The target is F0F1 ATP synthase subunit epsilon from Bdellovibrionales.

Target sequence: MQLSLISPDKLVFNNKAVSSIAVVSTEGCLQVLKGHAPLLTTLGKGALKFYDINKKAFSSYFVEGGYLEVSPQGNVLILAETLKD

Starting antibody Fv (heavy chain H: and light chain L:, each numbered sequentially): VH: EVQLQESGPSLVKPSQTLSLTCSVTGDSISSGYWSWIRKFPGNKLEYMGYIDNEGETAYHPSLKSRISITRDTSKNQHYLQLSSVTTEDTATYYCANNFTGYWGEGTLVTVSA VL: DIVLTQSPATLSVTPGDSVSLSCRASQSVDNYLHWYQQKSHESPRLLIKYAKYKASGIPSRFSGSGSGTDFTLSINSVETEDFGMYFCQQSYNQVYTFGGGTKLEIK

The two are predicted to dock like this:
Amino acid sequence: MQLSLISPDKLVFNNKAVSSIAVVSTEGCLQVLKGHAPLLTTLGKGALKFYDINKKAFSSYFVEGGYLEVSPQGNVLILAETLKD
Amino acid sequence: EVQLQESGPSLVKPSQTLSLTCSVTGDSISSGYWSWIRKFPGNKLEYMGYIDNEGETAYHPSLKSRISITRDTSKNQHYLQLSSVTTEDTATYYCANNFTGYWGEGTLVTVSA
Amino acid sequence: DIVLTQSPATLSVTPGDSVSLSCRASQSVDNYLHWYQQKSHESPRLLIKYAKYKASGIPSRFSGSGSGTDFTLSINSVETEDFGMYFCQQSYNQVYTFGGGTKLEIK
């Protein structure tokens, strides 16, 4: 599964290989794994955590606002309004 | 506000190396994606390549043997080198911050004997 | 590499008309498709990112749709400032490509 992370002022990364994504949506905590159904939701305030397959480690960002989309192909796009390490 | 500005020669002879500098203000080039794009006569755009947030590069396959994109984070600049140029490399060259919509003004480079 | 085919090559309209510009990819690019406008003697301007998300400061008359191989840029009620070139660009793989462009011109 791949993750792309965009903020208003930069592309943070594009098509990063990940095995899990955990984030806070406006409707509650959300976890995305391989095979997740297509989804479009708005992001709340909280941690974005994902397992980076190539680095074999979790990475974390703080996100407030924006969108998360799971495409029909299972790729995940996060457009964050506020993003912090 | 992020601003990008290209600088370098406007005229280069065939077989030489074209070297351009992109100077960036308003953001650090140590994060994000930083790209070179050129526009040929006849309004055709080519995405030449980029340097990503980890300092890794990716290049258009047609240019891979001749192109180098590098950066100097202490000067907040990134660079294009295109070797063995021909008249077909005559174009307006842009640097850009990928997907945020910040572009330089572009610089016309003519390759002529 | 992924070839992007834009149609029509030229689109002649009167201000106030609504138009659609097409971009077709040679293989699926998922939603990794972006739209740019370029007016004469200006740098390209990002309009739409990731098929449907307007870039900052882009008027509401612009919208994007599509996924996979077929993408559309729509302009509701074209204004005189909208005439110029429109390009699609994909970022699905590491080799990014542009389409050949559509010229939007006054009838």
């Amino acid at each position: 599964m791949q993750l792309s992370l965009i903020s208003p002022d930069k592309l943070v990364f594009n098509n990063k290989a990940v095995s899990s994504i955990a984030v806070v949506s406006t409707e509650g905590c959300l976890q995305v794994l391989k095979g997740h159904a297509p989804l479009l939701t708005t992001l709340g305030k909280g941690a974005l955590k994902f397992y980076d397959i190539n680095k074999k480690a979790f990475s974390s960002y703080f996100v407030e606002g924006g969108y998360l989309e799971v495409s029909p192909q299972g790729n995940v796009l996060i457009l964050a309004e506020t993003l912090k390490d | 506000e992020v601003q990008l500005q290209e600088s370098g020669p406007s005229l280069v002879k065939p077989s030489q190396t074209l070297s351009l500098t992109c100077s960036v203000t308003g953001d650090s080039i140590s994060s994000g994606y930083w790209s070179w794009i050129r526009k040929f006569p006849g309004n055709k755009l080519e995405y030449m390549g980029y340097i990503d947030n980890e300092g890794e590069t990716a290049y258009h396959p047609s240019l891979k043997s001749r192109i180098s994109i590098t950066r100097d984070t202490s000067k907040n600049q990134h660079y294009l080198q295109l070797s063995s140029v021909t008249t077909e490399d005559t174009a307006t060259y842009y640097c850009a911050n990928n997907f945020t919509g910040y572009w330089g003004e572009g610089t016309l480079v003519t390759v002529s004997a | 590499d992924i070839v992007l085919t834009q149609s029509p090559a030229t689109l002649s309209v009167t201000p106030g008309d609504s138009v659609s510009l097409s971009c077709r990819a040679s293989q699926s690019v998922d939603n990794y498709l972006h739209w740019y406008q370029q007016k004469s003697h200006e740098s390209p301007r990002l309009l739409i990112k990731y098929a449907k998300y307007k870039a900052s400061g882009i008027p509401s008359r612009f919208s994007g749709s599509g996924s996979g191989t077929d993408f559309t840029l729509s302009i509701n009620s074209v204004e005189t400032e909208d005439f110029g070139m429109y390009f699609c660009q994909q970022s699905y793989n590491q080799v990014y490509t542009f389409g050949g462009g559509t010229k939007l011109e006054i009838k």

All structures and outcomes here are model predictions, and none comes from an experiment.

Round 1. L:Ser28 grazes target Gln73, while L:Asp30 rests against it and hydrogen-bonds to target Ser71 and Asn75. What do L:Ser28Asn and L:Asp30Glu do?

Prediction: Predicted affinity is lower, so the starting design remains the template, the design on which swaps are made. Both longer side chains keep the old contacts. Elsewhere, L:Asn31 gains a hydrogen bond to target Glu69, but H:Glu54 loses its salt bridge to target Lys16, which may account for the drop.

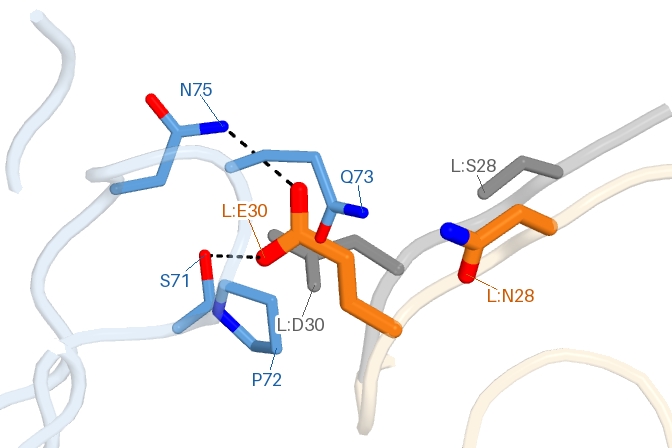
L:Asp30Glu and L:Ser28Asn near target Ser71, Gln73 and Asn75, with old side chains gray, new ones orange and target residues blue. Only one of the repeated predictions is pictured each time, with dashes for its possible hydrogen bonds; a bond that most other predictions lack is treated as absent in the text.

Round 2. H:Thr100 lies against target Asp9 and Lys10, and L:Asn31 only brushes target Glu69, Ser71 and Leu77. How do H:Thr100Asn and L:Asn31Met fare?

Prediction: The pair is predicted to strengthen binding and enters the template. H:Asn100 keeps the packing and adds hydrogen bonds to the backbone of target Asp9 and Lys10. L:Met31 settles against target Glu69, Ser71, Asn75 and Leu77, though L:Tyr32 loses its bond to target Ser4. An amide plausibly suits the loop's exposed backbone, but either swap could be responsible.

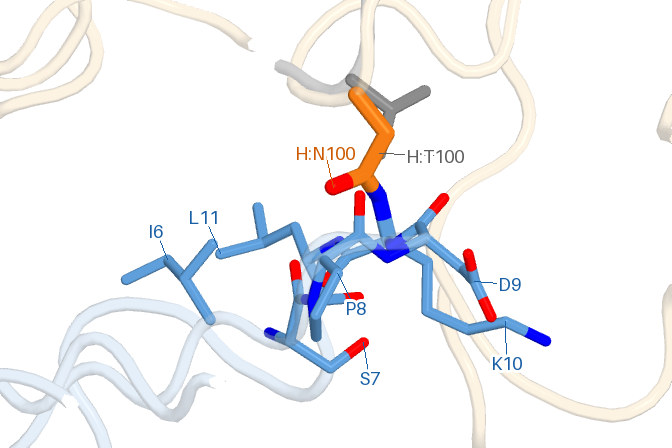
H:Thr100Asn beside the target stretch from Ile6 to Leu11.

Round 3. H:Gly32 scarcely reaches target Lys10 and Leu11, while H:Tyr33 contacts target Leu11 and Phe13 and hydrogen-bonds to the Asn14 backbone. What follows from H:Gly32Asn with H:Tyr33Phe?

Prediction: This design is predicted to bind better and becomes the template. H:Asn32 lies along target Lys10 and bonds to the backbone of Asp9 and Leu11, while H:Phe33 retains only Leu11. H:Asn100 trades its backbone bond at target Asp9 for bonds at Ser7 and Pro8, and H:Asn53 bonds to the target Val12 backbone. This backbone network seems to outweigh the links that H:Asp27 and H:Ser31 lose to target Lys10.

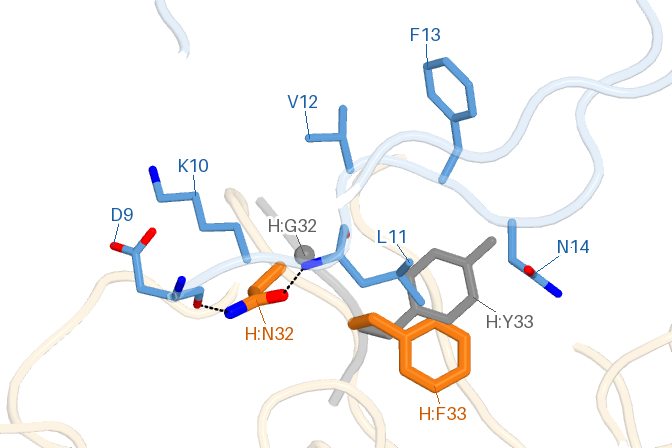
H:Tyr33Phe and H:Gly32Asn with target Asp9 through Asn14.

Round 4. H:Phe99 touches target Leu11, H:Tyr102 touches target Asp9, and L:Tyr32 hydrogen-bonds to target Asn15 while leaning on Asn75. What happens with H:Phe99Ile, H:Tyr102Met and L:Tyr32Arg?

Prediction: By the model, the variant is much less likely to bind, and the template stands. No reliable complex emerges, so contacts cannot explain the result. Removing several aromatic rings at once may cost too much packing.

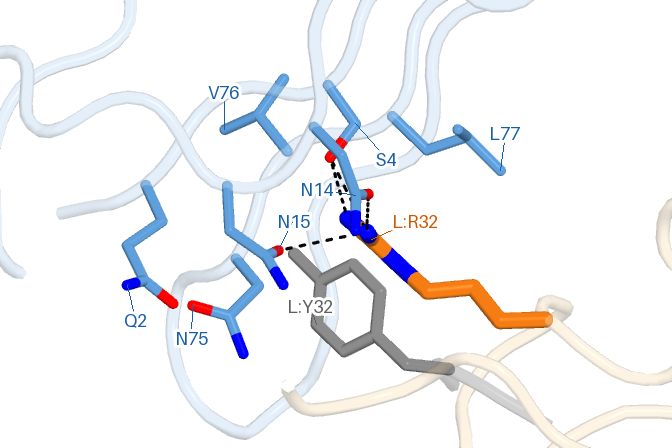
L:Tyr32Arg near target Ser4, Asn15, Asn75 and Val76.

Round 5. H:Ser31 skims target Lys10, L:Asp30 bonds to target Ser71 and Asn75, and L:Tyr92 bonds to target Gln73 and, through its own backbone, Asn15. What about H:Ser31Thr, L:Asp30Asn and L:Tyr92Asp?

Prediction: Predicted affinity is far lower, and the swaps are dropped. The model cannot place the antibody with confidence. Moving a negative charge from L:30 to L:92 might upset the polar contacts around target Gln73.

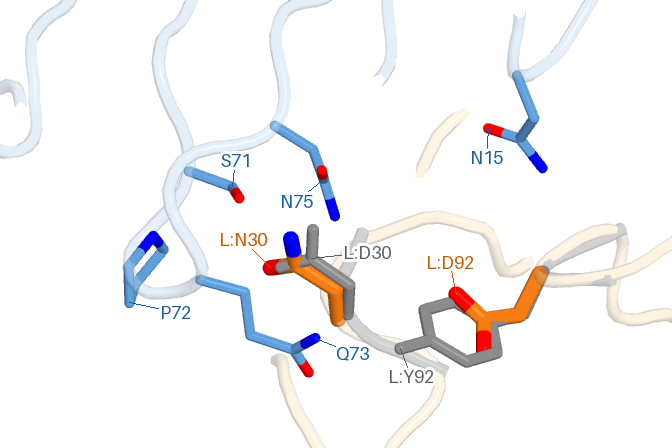
L:Asp30Asn and L:Tyr92Asp overlaid on the template's pose, near target Asn15, Ser71, Gln73 and Asn75.

Round 6. L:Tyr50 covers target Ile6 and Leu77 and hydrogen-bonds to Asn14. H:Phe99 meets target Leu11, and L:Asp30 holds target Ser71 and Asn75. How does the design respond to H:Phe99Leu, L:Asp30Ala and L:Tyr50Ser?

Prediction: These swaps are predicted to diminish binding sharply, leaving the template as it is. The pose is too uncertain to read. Serine is probably too small to cover the hydrophobic patch, and alanine's side chain cannot hydrogen-bond, but the effects are not separated.

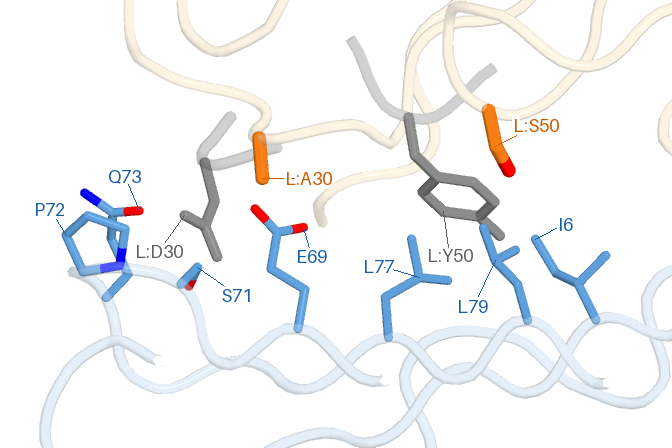
L:Tyr50Ser and L:Asp30Ala with target Ile6, Ser71, Gln73 and Leu77.

Round 7. L:Tyr32 and L:Tyr92 both bond to target Asn15, and they reach Asn75 and Gln73 respectively. What comes of L:Tyr32Arg with L:Tyr92Gly?

Prediction: The design is predicted to bind much worse and is set aside. There is no dependable pose to inspect. Glycine may loosen its loop, or arginine may fit poorly among its present neighbors.

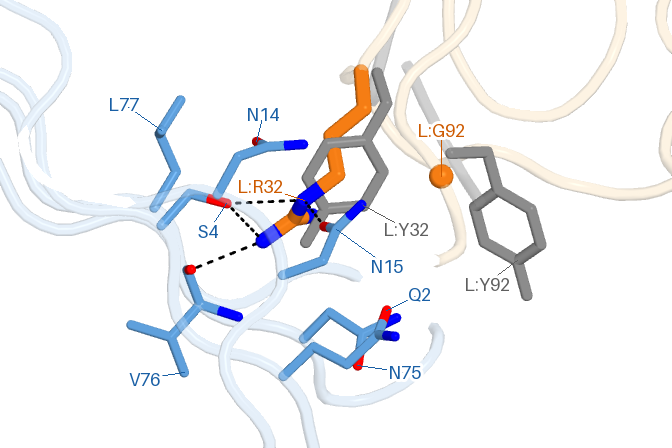
L:Tyr32Arg and L:Tyr92Gly near target Ser4, Asn14, Asn15 and Asn75.

Round 8. H:Phe99 sits on target Leu11, L:Met31 spreads across target Glu69, Ser71 and Asn75 to Leu77, and L:Tyr32 engages target Asn15 and Asn75. What do H:Phe99Ile, L:Met31Asn and L:Tyr32Arg do together?

Prediction: They are predicted to boost binding, and all join the template. L:Arg32 hydrogen-bonds to target Ser4, Asn15 and the Val76 backbone, while L:Asn31 makes only light contact. H:Ile99 still covers target Leu11, H:Tyr102 gains a bond to target Asp9, and H:Asn100 adds contacts with target Ile6 and the Lys10 backbone.

In rounds 4 and 7 the same arginine has L:Met31 next to it, so the smaller asparagine may give it room. Those rounds also remove H:Tyr102 or L:Tyr92, which could equally explain the difference.

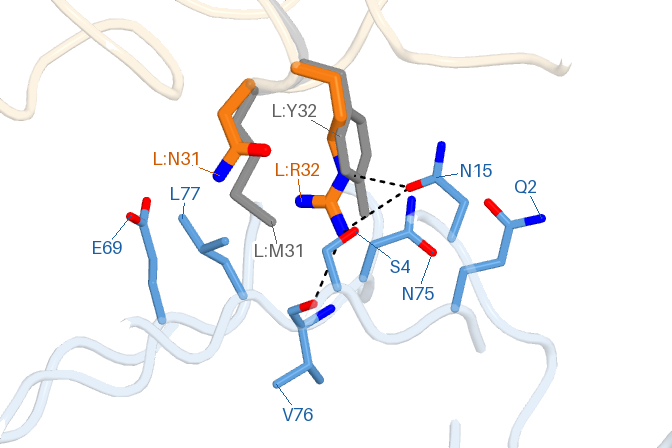
L:Tyr32Arg and L:Met31Asn with target Ser4, Asn15, Glu69 and Val76.

Round 9. H:Asn100 bonds to the target backbone at Ser7, Pro8, Lys10 and Leu11, and H:Tyr102 bonds to target Asp9. What is the effect of H:Asn100Trp and H:Tyr102Phe?

Prediction: Predicted affinity is much lower, so the template stays. H:Trp100 merely rests on target Lys10, H:Phe102 has no lasting contact, and H:Asn32 and H:Asn53 lose their bonds to the target backbone. The bulky indole likely disrupts a network that the small amide supports, and the missing hydroxyl may add to the cost.

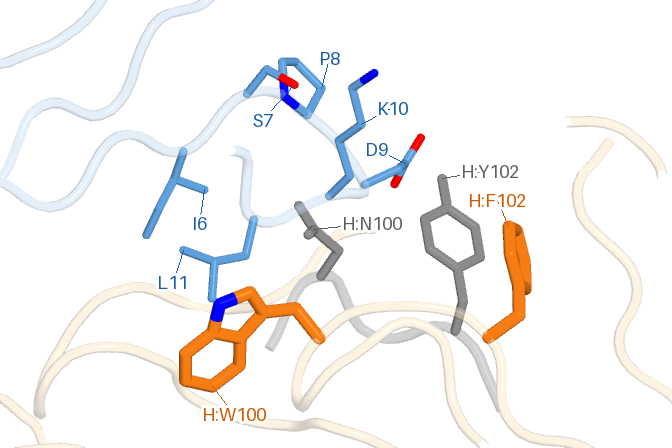
H:Asn100Trp and H:Tyr102Phe beside target Ile6 through Leu11.

Round 10. With H:Tyr102 bonded to target Asp9, and L:Tyr50 spanning target Ile6, Leu77 and Asn14, how do H:Tyr102Ala and L:Tyr50Glu turn out?

Prediction: The pair is predicted to weaken binding greatly and is not kept. H:Ala102 falls out of steady contact. L:Glu50 still touches target Ile6 and Leu77 but lacks the bond to Asn14, which L:Arg32 picks up, and H:Asn32 loses its bonds to the target backbone. A charge against hydrophobic side chains is probably costly, as may be the release of target Asp9.

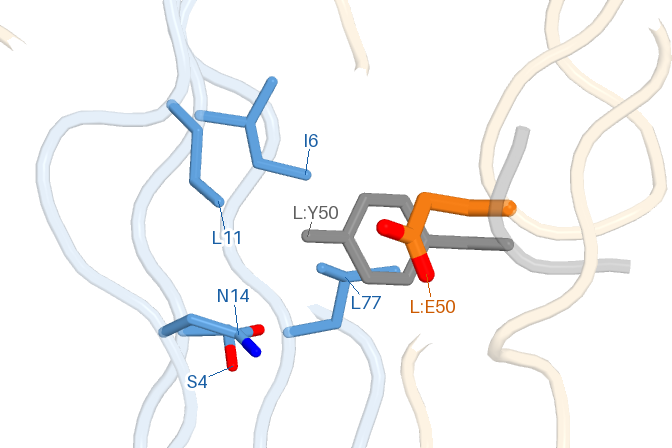
L:Tyr50Glu among target Ile6, Asn14 and Leu77.

Round 11. H:Glu54 forms a salt bridge with target Lys55, and L:Tyr50 bonds to target Asn14 while covering Ile6 and Leu77. Where do H:Glu54Asp and L:Tyr50Met lead?

Prediction: The model rates this variant far less likely to bind, and the template holds. H:Asp54 keeps the salt bridge and L:Met50 keeps the packing, but the bond to target Asn14 disappears. So do those from H:Tyr102 to target Asp9 and from L:Tyr92 to target Gln73. This suggests that hydrophobic contact alone is not enough at L:50.

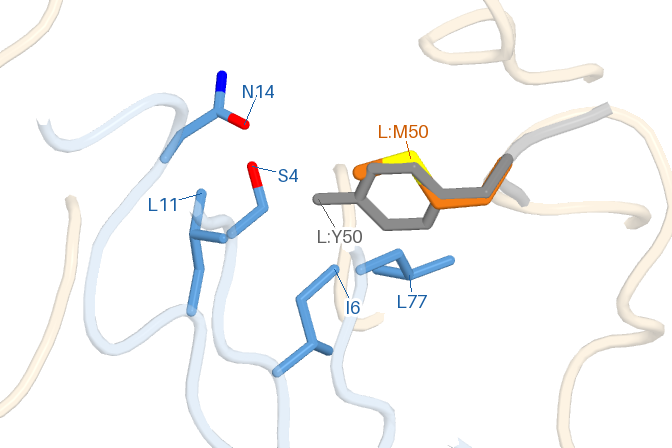
L:Tyr50Met near target Ile6, Asn14 and Leu77.

Round 12. H:Phe33 presses on target Leu11, and L:Tyr50 contacts target Ile6, Asn14 and Leu77. What if H:Phe33Leu accompanies L:Tyr50Met?

Prediction: Predicted affinity is far lower, and neither swap is retained. The model finds no trustworthy arrangement of the complex. Losing L:Tyr50 is the common thread with rounds 6, 10 and 11, making it a likely cause, though it is never swapped alone.

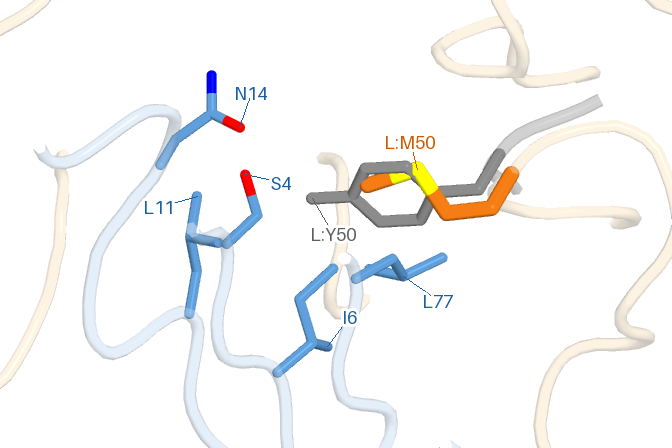
L:Tyr50Met with target Ser4, Ile6, Leu11, Asn14 and Leu77.

Round 13. H:Phe33 contacts target Leu11, while L:Tyr53 bonds to target Glu69 and lies over Leu77 and Leu79. How do H:Phe33Tyr and L:Tyr53Phe compare with the template?

Prediction: The variant is predicted to bind worse, so the template is unchanged. H:Tyr33 regains target Phe13 and Asn14, but H:Ile99 slips off target Leu11 and H:Asn100 off Ile6. L:Phe53 covers target Tyr67, Leu77 and Leu79 but cannot bond to Glu69, which L:Asn31 now does. The lost hydroxyl or the disturbed heavy-chain packing may outweigh the gains.

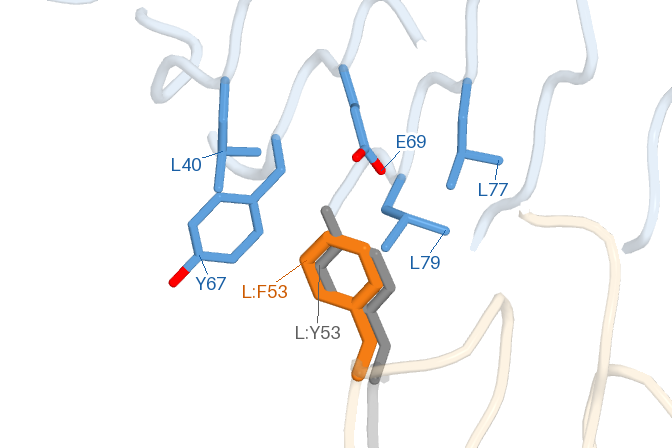
L:Tyr53Phe beside target Tyr67, Glu69, Leu77 and Leu79.

Round 14. In this template H:Asp27 has a salt bridge to target Lys10, and L:Arg32 bonds to target Ser4, Asn15 and Val76. What results from H:Asp27Pro and L:Arg32Asn?

Prediction: Predicted affinity is about the same, and the template is kept. H:Pro27 makes no stable contact, L:Asn32 bonds to target Asn14 and Asn15, and H:Asn100 and H:Tyr102 give up some contacts with the target loop. The new bond may compensate, or the lost contacts may contribute little.

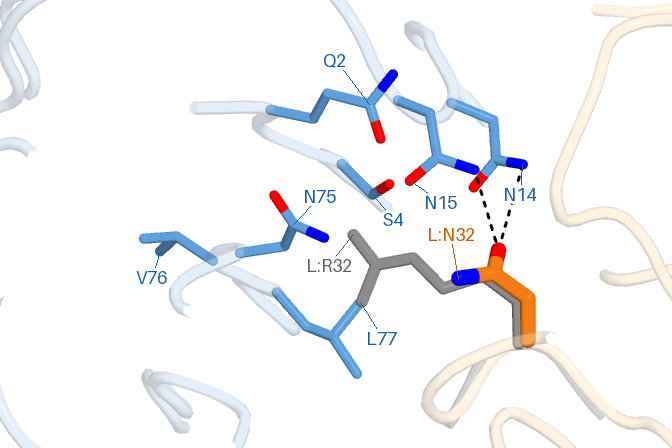
L:Arg32Asn near target Ser4, Asn14, Asn15 and Val76.

Round 15. L:Asp30 bonds to target Ser71 and Asn75, and L:Tyr53 engages target Glu69, Leu77 and Leu79. What do L:Asp30Gly and L:Tyr53Arg bring?

Prediction: The swaps are predicted to weaken binding severely and are discarded. With the antibody's placement uncertain, any reason is a guess: glycine removes the bonding side chain, and arginine may suit the target leucines poorly despite the nearby Glu69.

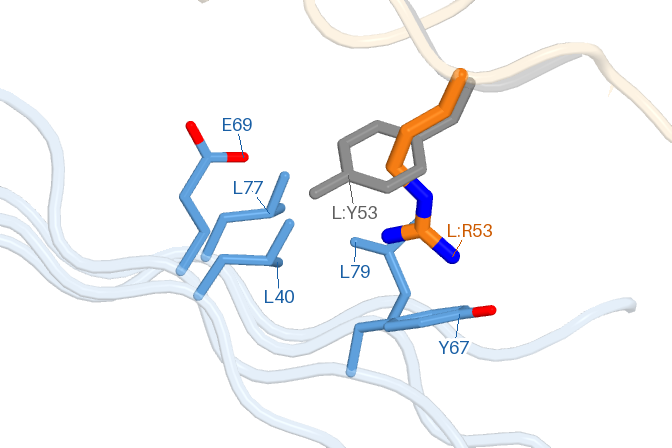
L:Tyr53Arg overlaid on the template's pose, near target Tyr67, Glu69, Leu77 and Leu79.

Which design is best overall?

The round 8 design is, with a confidently modelled interface and much higher predicted affinity than the start. It carries H:Gly32Asn, H:Tyr33Phe, H:Phe99Ile, H:Thr100Asn and L:Tyr32Arg.

Final sequence: VH: EVQLQESGPSLVKPSQTLSLTCSVTGDSISSNFWSWIRKFPGNKLEYMGYIDNEGETAYHPSLKSRISITRDTSKNQHYLQLSSVTTEDTATYYCANNINGYWGEGTLVTVSA VL: DIVLTQSPATLSVTPGDSVSLSCRASQSVDNRLHWYQQKSHESPRLLIKYAKYKASGIPSRFSGSGSGTDFTLSINSVETEDFGMYFCQQSYNQVYTFGGGTKLEIK

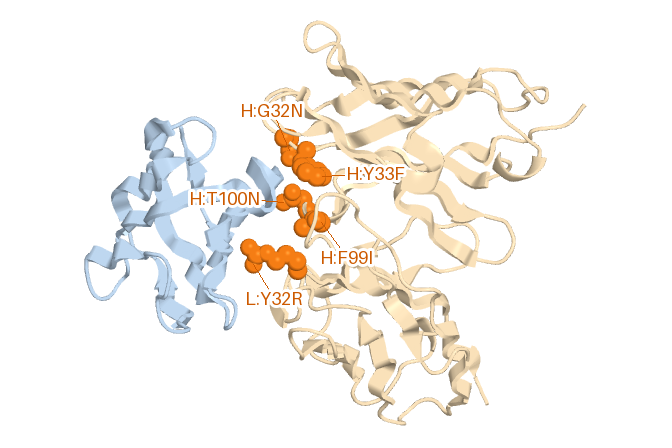
The final complex, with the target pale blue, the binder pale orange and side chains that differ from the start as orange spheres.

What does this target want from a binder?

Because swaps come in groups, each position's role is an inference. Along target Ser7 to Leu11, the predictions favor small amides at H:32 and H:100 that bond to the backbone. They also favor hydrophobic side chains at H:33 and H:99 against target Leu11, and tyrosine at H:102 for target Asp9.

On the target's strands, they favor tyrosines that both pack and hydrogen-bond, above all L:Tyr50 at Ile6, Leu77 and Asn14, and also L:Tyr53 at Glu69 and Leu79. L:Asp30 and L:Tyr92 appear worth keeping for the polar patch around target Gln73. L:32 suits a hydrogen-bond donor for target Asn15, with arginine or asparagine accepted next to L:Asn31.

The predictions disfavor designs that put bulk at H:100, replace L:Tyr50 or L:Asp30, strip the other interface tyrosines named here, or possibly crowd L:Arg32 with L:Met31.